Designing a minibinder against the putative phosphatase YcdX

A phenylalanine in a glycine-rich loop marks one edge of this site on the putative phosphatase YcdX, a surface built almost entirely from loops. The binder is a helical miniprotein of 68 residues. Every structure and binding effect described here is computed, not measured.

Target sequence: MKILADTHTHCIASGHAYSTIQENIRAAAEKGLEFIALTDHAPAMKNTTSHAYFANLHVIDDALFGVRVLKGVELNITDFDGNIDLDEQLLSKLDISIASLHIPCIAPGTERENTRACIGAMENPWVDILGHPGDPRYPLDYEEIFNAARRTGTLLEINNASLVPGGFRAGSDENIKRILRMAMKEDAPVVVGSDAHFYTGIGDIYYVERLMEEVGFPDELVLNTNPESLLCALKRNKGEKRDENPLL

Starting binder: MDFVEGFNLAAAIFKIRNGLSPDGPELSEDVLLQDPEFREIFRAVLAKFADSSDAASNEEKLRAIFGE

Here is the predicted structure of the unmutated complex.
Amino acid sequence: MKILADTHTHCIASGHAYSTIQENIRAAAEKGLEFIALTDHAPAMKNTTSHAYFANLHVIDDALFGVRVLKGVELNITDFDGNIDLDEQLLSKLDISIASLHIPCIAPGTERENTRACIGAMENPWVDILGHPGDPRYPLDYEEIFNAARRTGTLLEINNASLVPGGFRAGSDENIKRILRMAMKEDAPVVVGSDAHFYTGIGDIYYVERLMEEVGFPDELVLNTNPESLLCALKRNKGEKRDENPLL
Amino acid sequence: MDFVEGFNLAAAIFKIRNGLSPDGPELSEDVLLQDPEFREIFRAVLAKFADSSDAASNEEKLRAIFGE
């Protein structure tokens, strides 16, 4: 499978990532990507970004090295109602958003509580992607999650870092297979992300590819293989015409 | 003190013990949660500062996130 977009990347602003924005964009160009999304952690994760960081992302060129640059965020889900850590005024000015469960920002709850948190976040019209579902530290009802994603128009992310053998999300592979099988059955698209914290990992979906090959998941359901389809599939862009969105 | 406040205090203590500023860059949760020193600090912080009525729930959460 050849992806042409990476929707989940981190630079040094995320605190535990080690590349500049420019290094990440150059790596995207070297990998032949058409789009890269800048999706650093939002402010509920201490010692990362601030609201001002996202308010000022517009100073970054919309394209560099022949790669389009989406200004985005990885939001933190902060409670079991699905509240997130940037407001609509700021989110409406970005190109793309991910919302994720992270230990520094929300304690693991019961399956029902964690499922409620994710669904609450997905009901926000400015949350485009649910980040790295499948982490067994947060038990989820995967049928409810899939149905809610379809209902709200939110995309489910298949995250490469979640599948690293022996990694901190070990056991995610079984949960991600459940998601992939439901998506295959319903002919529902997914997004993939590297979750790179260093530029050499930009566009790296090696473990996602292995898992998708195992289940027979079709490349045409991976939105990252068609950047125009990916942009049109983002919840915030539904109903927009190509000439009204300068990124299309 | 709740679980999230406990995590963040433990992270600050871990930084200080390792010669870093407590206000320095965020450390990766995957690295911290696998580190035996951090695990010990996090348990100690919750035992000392969290509400005693949450002790069993906090220990259950710790075992889950540590893979124990």
């Amino acid at each position: 499978m050849k992806i042409l977009a990476d929707t989940h990347t981190h630079c040094i602003a995320s605190g535990h990532a080690y590349s500049t924005i420019q290094e990440n964009i150059r790596a995207a160009a070297e990998k032949g990507l058409e789009f890269i999304a800048l999706t650093d952690h939002a402010p509920a994760m201490k010692n990362t970004t601030s609201h001002a960081y996202f308010a000022n992302l517009h100073v970054i060129d919309d394209a560099l090295f022949g790669v389009r640059v989406l200004k985005g965020v990885e939001l933190n889900i902060t409670d079991f109602d699905g509240n997130i850590d940037l407001d609509e005024q700021l989110l409406s000015k970005l190109d793309i958003s991910i919302a994720s469960l992270h230990i520094p920002c929300i304690a693991p709850g019961t399956e029902r509580e964690n499922t409620r948190a994710c669904i609450g976040a997905m009901e926000n019209p400015w949350v485009d992607i649910l980040g790295h579902p499948g982490d067994p530290r947060y038990p989820l009802d995967y049928e409810e999650i899939f149905n809610a994603a379809r209902r709200t128009g939110t995309l489910l992310e298949i995250n490469n870092a979640s599948l690293v053998p022996g990694g901190f999300r070990a056991g995610s592979d079984e949960n991600i297979k459940r998601i992939l099988r439901m998506a295959m059955k319903e002919d529902a698209p997914v997004v993939v992300g590297s979750d790179a914290h260093f530029y050499t990992g930009i566009g790296d979906i090696y473990y996602v590819e292995r898992l998708m090959e195992e289940v027979g998941f079709p490349d045409e359901l991976v939105l990252n293989t068609n950047p125009e389809s990916l942009l049109c599939a983002l919840k915030r862009n539904k109903g927009e015409k190509r000439d009204e969105n300068p990124l299309l | 003190m709740d679980f999230v406040e406990g995590f963040n205090l433990a992270a600050a203590i871990f930084k200080i013990r390792n010669g870093l500023s407590p206000d320095g860059p965020e450390l990766s949760e995957d690295v911290l949660l696998q580190d035996p020193e951090f695990r010990e600090i996090f348990r100690a912080v919750l035992a000392k500062f969290a509400d005693s009525s949450d002790a069993a729930s906090n220990e259950e959460k710790l075992r889950a996130i540590f893979g124990e």

Each trial makes one or more replacements in the running best, initially the starting binder, and is compared with it.

Problem: Binder loop residue E26 forms backbone hydrogen bonds with target H16 and N47 and rests against M45, N47 and T48. Is E26->M enhancing, neutral or detrimental?

Solution: Enhancing, by prediction, so it becomes the running best. M26 keeps those contacts, strengthens its hydrogen bonding to target H16 and reaches P104, while binder D23 gains a backbone hydrogen bond to target N47. A long, uncharged side chain probably suits this partly nonpolar niche better than a carboxylate.

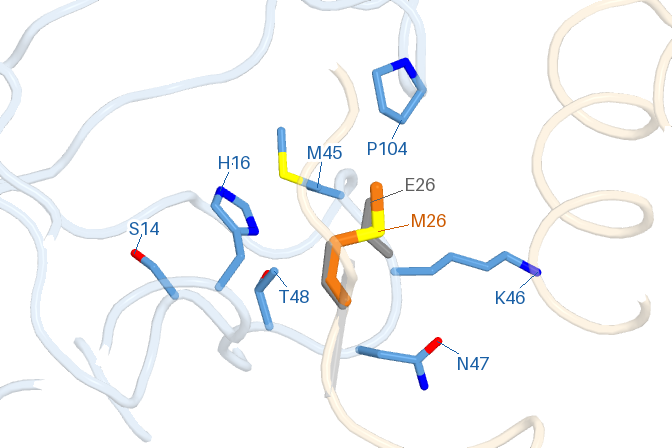
E26->M near target H16, M45, N47, T48 and P104, with the old side chain gray, the new one orange and target residues blue. Only one of the repeated predictions is pictured each time, with dashes for its possible hydrogen bonds; the description keeps to bonds found in a majority of the models.

Problem: In the binder's loop, D23 bonds through its backbone to target N47, G24 grazes N47, and P25 lies against target G15. Binder A64, in helix 4, only brushes target R137. How does D23->Y/G24->L/P25->H/A64->E compare with the running best?

Solution: It is predicted to underperform badly. Y23 keeps its bond, but H25 leaves target G15, and binder M26 loses its hydrogen bonds to target H16 and N47. Replacing a glycine and a proline may reshape the loop, though no single replacement can be blamed.

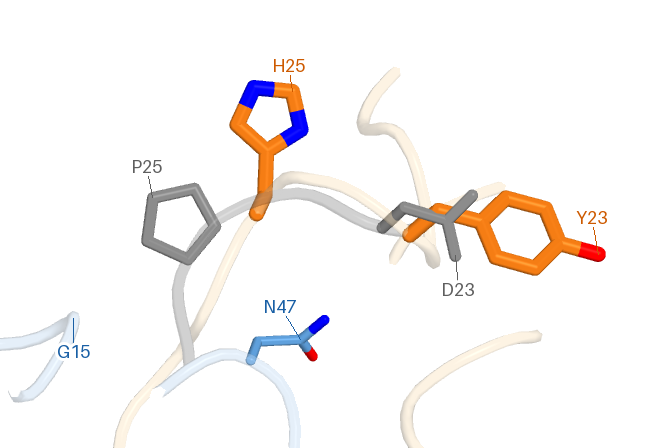
D23->Y and P25->H near target G15 and N47.

Problem: Binder F7, in helix 1, sits against target I103 and P104. What is the call on F7->M: keep, cut or indifferent?

Solution: Cut; predicted binding worsens. M7 touches the same residues, so the contacts alone do not explain the loss. A rigid ring may cover this hydrophobic patch better than a flexible chain.

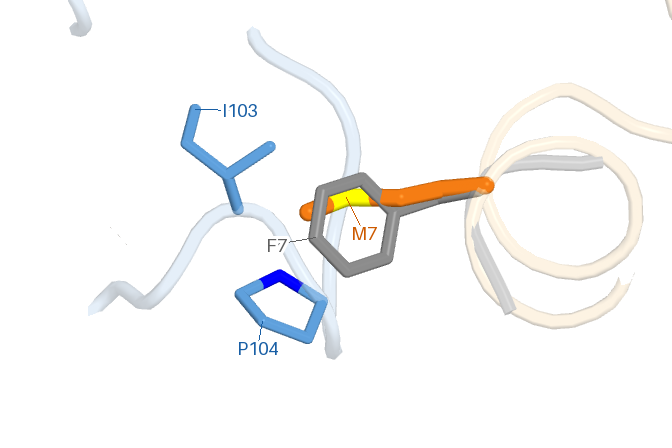
F7->M beside target I103 and P104.

Problem: Binder M26 hydrogen-bonds through its backbone to target H16 and N47 and nestles among M45, N47, T48 and P104. Does M26->D improve binding, or is it a liability?

Solution: It is a large predicted liability. D26 touches and hydrogen-bonds to target N47 alone, and binder D23 loses its bond. Aspartate is probably too short to fill the space that both glutamate and methionine occupy.

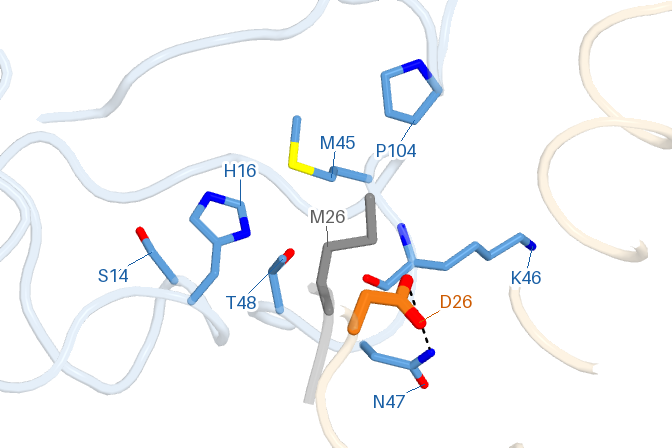
M26->D near target H16, M45, N47, T48 and P104.

Problem: Binder D23 has its backbone bond to target N47. In helix 2, D30 meets target F168, and Q34 skims target G166 to F168. What is the binding consequence of D23->H/D30->F/Q34->Y?

Solution: Greatly reduced binding is predicted. F30 still meets target F168 and Y34 bonds to the G166 backbone, but H23 loses its bond and binder L33 leaves target I103. The added rings may displace the loop and helix, although their effects cannot be separated.

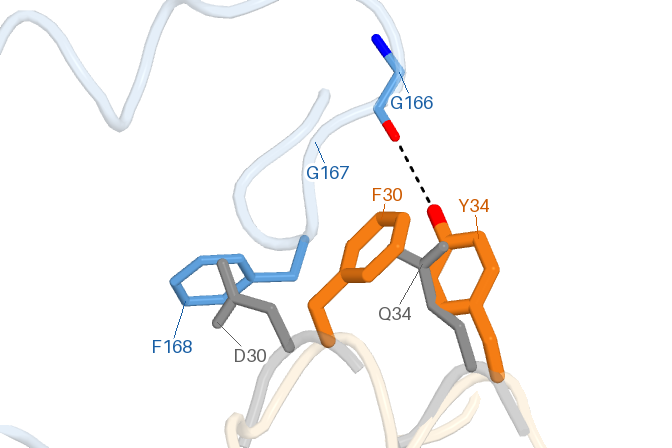
Q34->Y and D30->F beside target G166, G167 and F168.

Problem: Binder P25 lies against target G15. Put plainly, does P25->S help or harm?

Solution: It harms predicted binding. S25 still reaches target G15, but binder M26 loses its backbone-to-backbone bond with target H16. Proline's restricted backbone probably holds its neighbour in position.

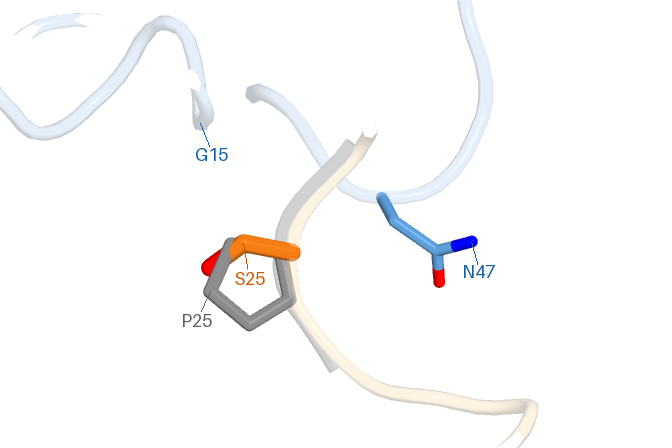
P25->S near target G15 and N47.

Problem: Binder E29, in helix 2, forms a salt bridge with target R137 and touches I103, P104 and F168. Binder D23 bonds to target N47, and D30 meets target F168. Is D23->Y/E29->V/D30->V enhancing, neutral or detrimental?

Solution: Strongly detrimental in the prediction, which yields no reliable bound arrangement, so new contacts are unknown. Valine cannot form the salt bridge and is a poor helix former, either of which could contribute.

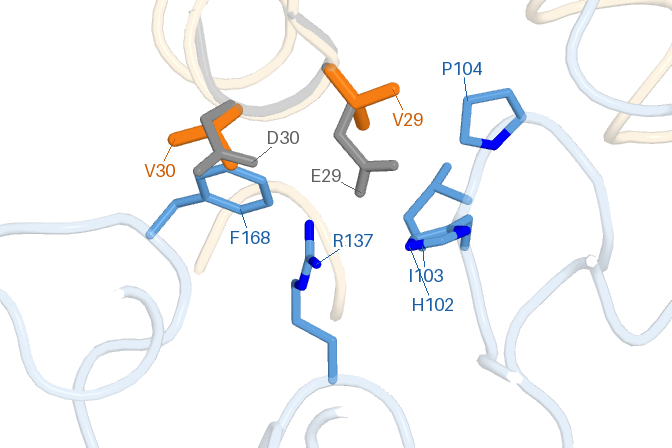
E29->V and D30->V, with the variant laid onto the earlier design's pose, near target I103, P104, R137 and F168.

Problem: Binder D30 meets target F168, A64 brushes target R137, and G67, in the tail, has no lasting contact. How does D30->E/A64->L/G67->R compare with the running best?

Solution: It probably outperforms it, and becomes the new running best. E30 stays against target F168, L64 lightly touches P108, P136 and R137, and R67 contacts A170 and hydrogen-bonds to its backbone. Binder V4 gains target A107, while L33 loses target I103. The tail's new attachment is a plausible cause, but it is not tested alone.

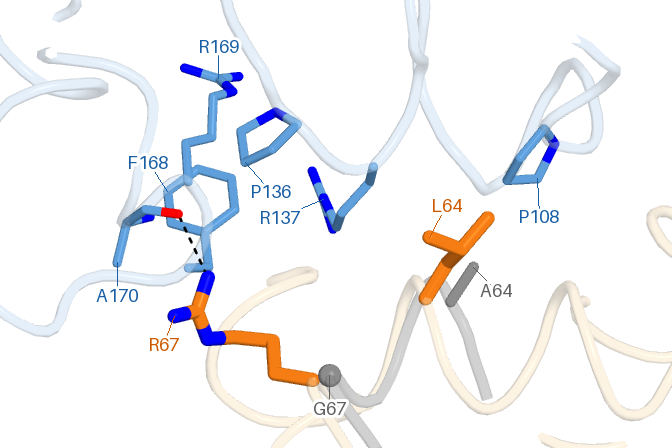
G67->R and A64->L near target P108, R137, F168 and A170.

Problem: Binder N8, in helix 1, touches target K46 and hydrogen-bonds to the P104 backbone. Binder P25 lies against target G15, and L33 grazes target I103 and R137. Is N8->F/P25->H/L33->E one to keep, cut or regard with indifference?

Solution: Cut; predicted binding worsens sharply, and the binder cannot be placed with confidence. Phenylalanine lacks asparagine's hydrogen-bonding group and the loop loses its proline, but their shares of the damage are unknown.

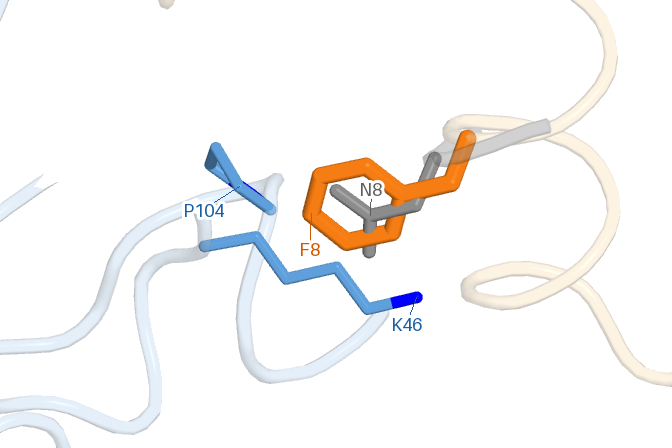
N8->F with target K46 and P104.

Problem: Binder K61, in helix 4, rests on target A107 and P108. Does K61->R improve binding, or is it a liability?

Solution: Neither; it is predicted to be about neutral and is not carried forward. R61 keeps target A107 and hydrogen-bonds to the P108 backbone, while binder V4 loses A107. The exchange seems to bring no net benefit.

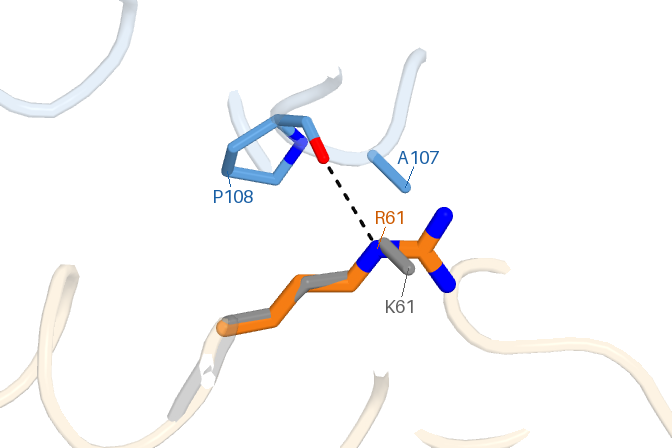
K61->R beside target A107 and P108.

Problem: Binder A12 in helix 1 and S52 in helix 4 make no consistent target contact. Q34 skims target G166 and F168, and K61 rests on target A107 and P108. What is the binding consequence of A12->K/Q34->R/S52->P/K61->R?

Solution: Enhanced binding is predicted, and all four are carried forward. R34 hydrogen-bonds to the target's G166 backbone, R61 behaves as before, and K12 and P52 stay off the interface. Since K61->R alone is neutral, the gain probably involves the others. Arginine's reach into the glycine-rich loop is one candidate, and effects on the binder's fold are another.

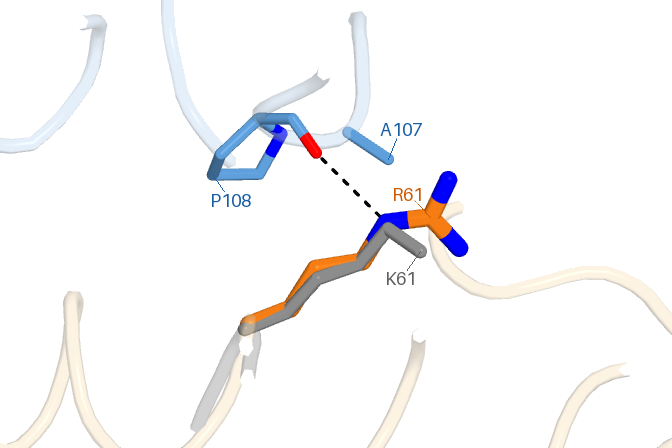
K61->R next to target A107 and P108.

Problem: Binder N8 engages target K46 and P104, G24 grazes target N47, M26 lies between the loops bearing target H16, N47 and P104, and R34 bonds to target G166. Does N8->Y/G24->H/M26->D/R34->S help or harm?

Solution: It harms predicted binding greatly. Y8 bonds to the backbones of target K46 and P104, but D26 retains only N47, and H24 and S34 make no lasting contact. Binder K15 and D23 lose their bonds to target N47, and P25 leaves target G15. M26->D is very damaging alone and could account for much of this.

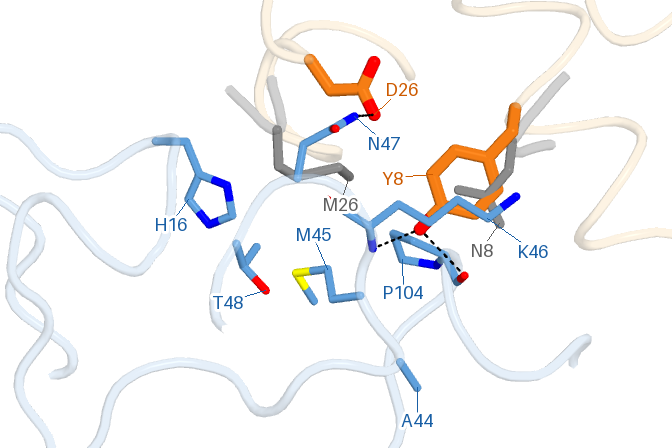
M26->D and N8->Y near target H16, M45, K46, N47 and P104.

Problem: Binder R61 touches target A107 and bonds to the P108 backbone. Is R61->S enhancing, neutral or detrimental?

Solution: Roughly neutral by prediction, so R61 stays. S61 gives up target A107 but still bonds to P108. Binder L64 gains target P139, while K15 loses its bond to target N47. Neither length nor positive charge appears essential at position 61.

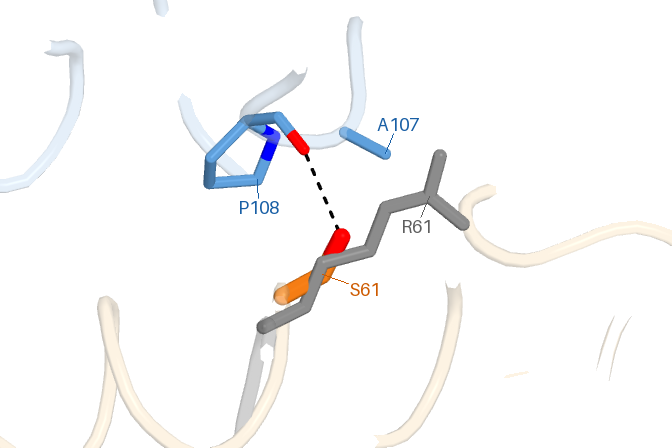
R61->S beside target A107 and P108.

Problem: Binder E30 lies against target F168. How does E30->Y compare with the running best?

Solution: It is expected to underperform by a wide margin. Y30 still touches target F168, so the contacts offer no explanation. A bulky ring may fit poorly here, or the negative charge may matter near target R137 and R169.

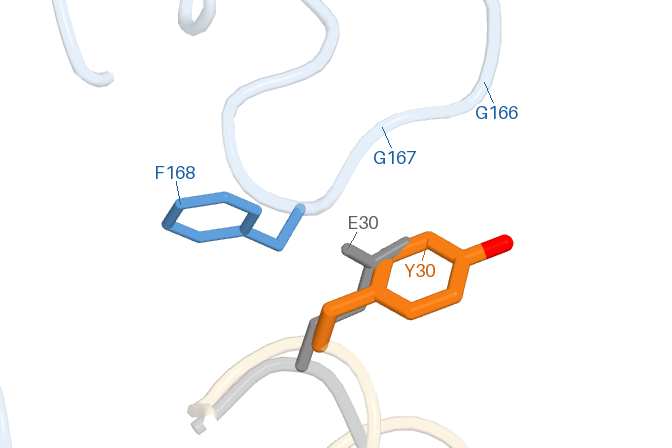
E30->Y beside target G166, G167 and F168.

Problem: Binder K15, in helix 1, hydrogen-bonds to target N47. Binder E29 touches target I103 and pairs with R137, and E30 meets target F168. What is the call on K15->E/E29->D/E30->P: keep, cut or indifferent?

Solution: Cut; predicted binding falls steeply. E15 loses its target contact, D29 keeps the salt bridge but trades I103 for F168, and P30 remains against F168. Binder M26 loses target M45 and some bonding to H16. A shorter acid and a proline may shift helix 2 and the preceding loop, though neither is isolated.

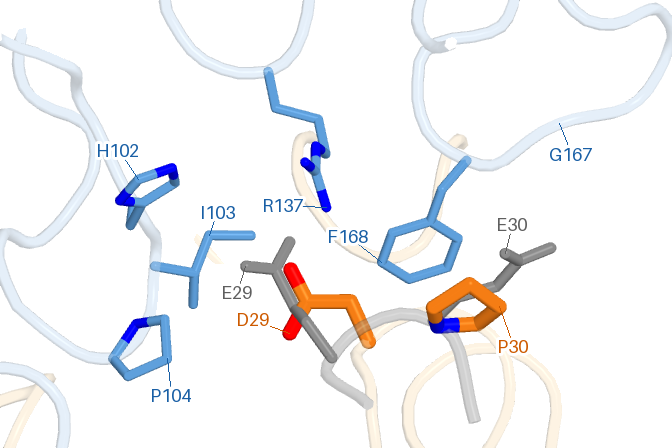
E29->D and E30->P near target I103, R137 and F168.

Problem: Binder E30 rests against target F168. Does E30->D improve binding, or is it a liability?

Solution: Neither; predicted binding is about the same, and E30 stays. D30 keeps the contact, and either acid seems to serve. This suggests that the earlier gain from D30->E/A64->L/G67->R comes mainly from the latter two replacements.

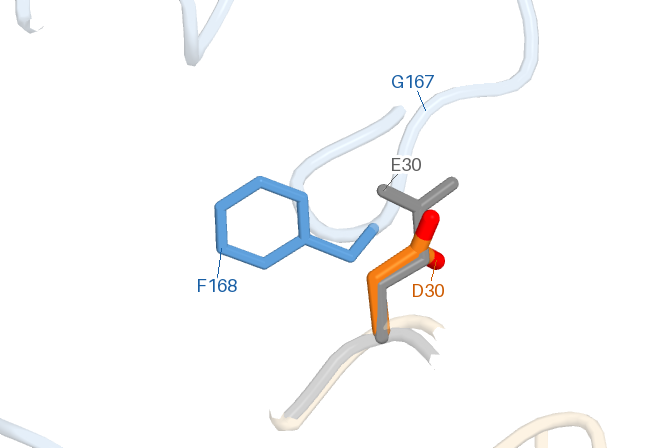
E30->D beside target G167 and F168.

The overall best design carries A12->K/E26->M/D30->E/Q34->R/S52->P/K61->R/A64->L/G67->R. It has a confidently modelled interface and is predicted to bind far better than the start.

Final binder: MDFVEGFNLAAKIFKIRNGLSPDGPMLSEEVLLRDPEFREIFRAVLAKFADPSDAASNEERLRLIFRE

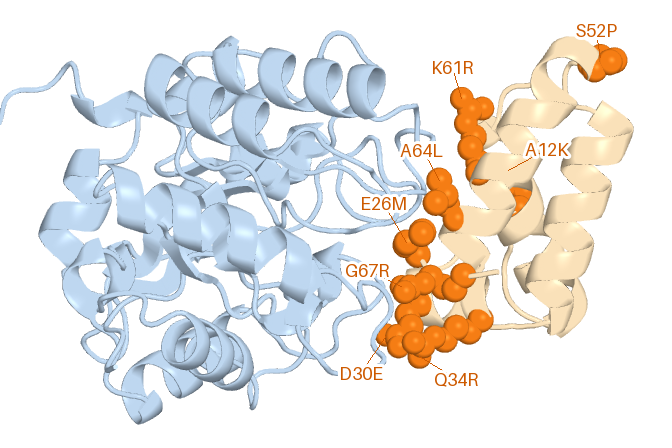
The final complex, with the target pale blue, the binder pale orange and side chains that differ from the start as orange spheres.

The predictions favor a binder whose loop lays its backbone against target H16 and N47, with proline at binder position 25 and a long, uncharged methionine at 26. They favor hydrophobic cover for target I103 to A107, supplied by binder F3, V4, F7 and I65, with phenylalanine preferred to methionine at 7. Beside target F168, binder position 30 does well with either acid.

The best design also keeps binder N8 bonded to target P104 and E29 paired with target R137, and adds arginines at 34 and 67 that reach the backbone of target G166, F168 and A170. None of these is tested alone. Position 61 tolerates lysine, arginine or serine. The predictions argue against aspartate at 26, removing the proline at 25 and tyrosine at 30, and every combination that puts a bulky ring at 23 fares poorly.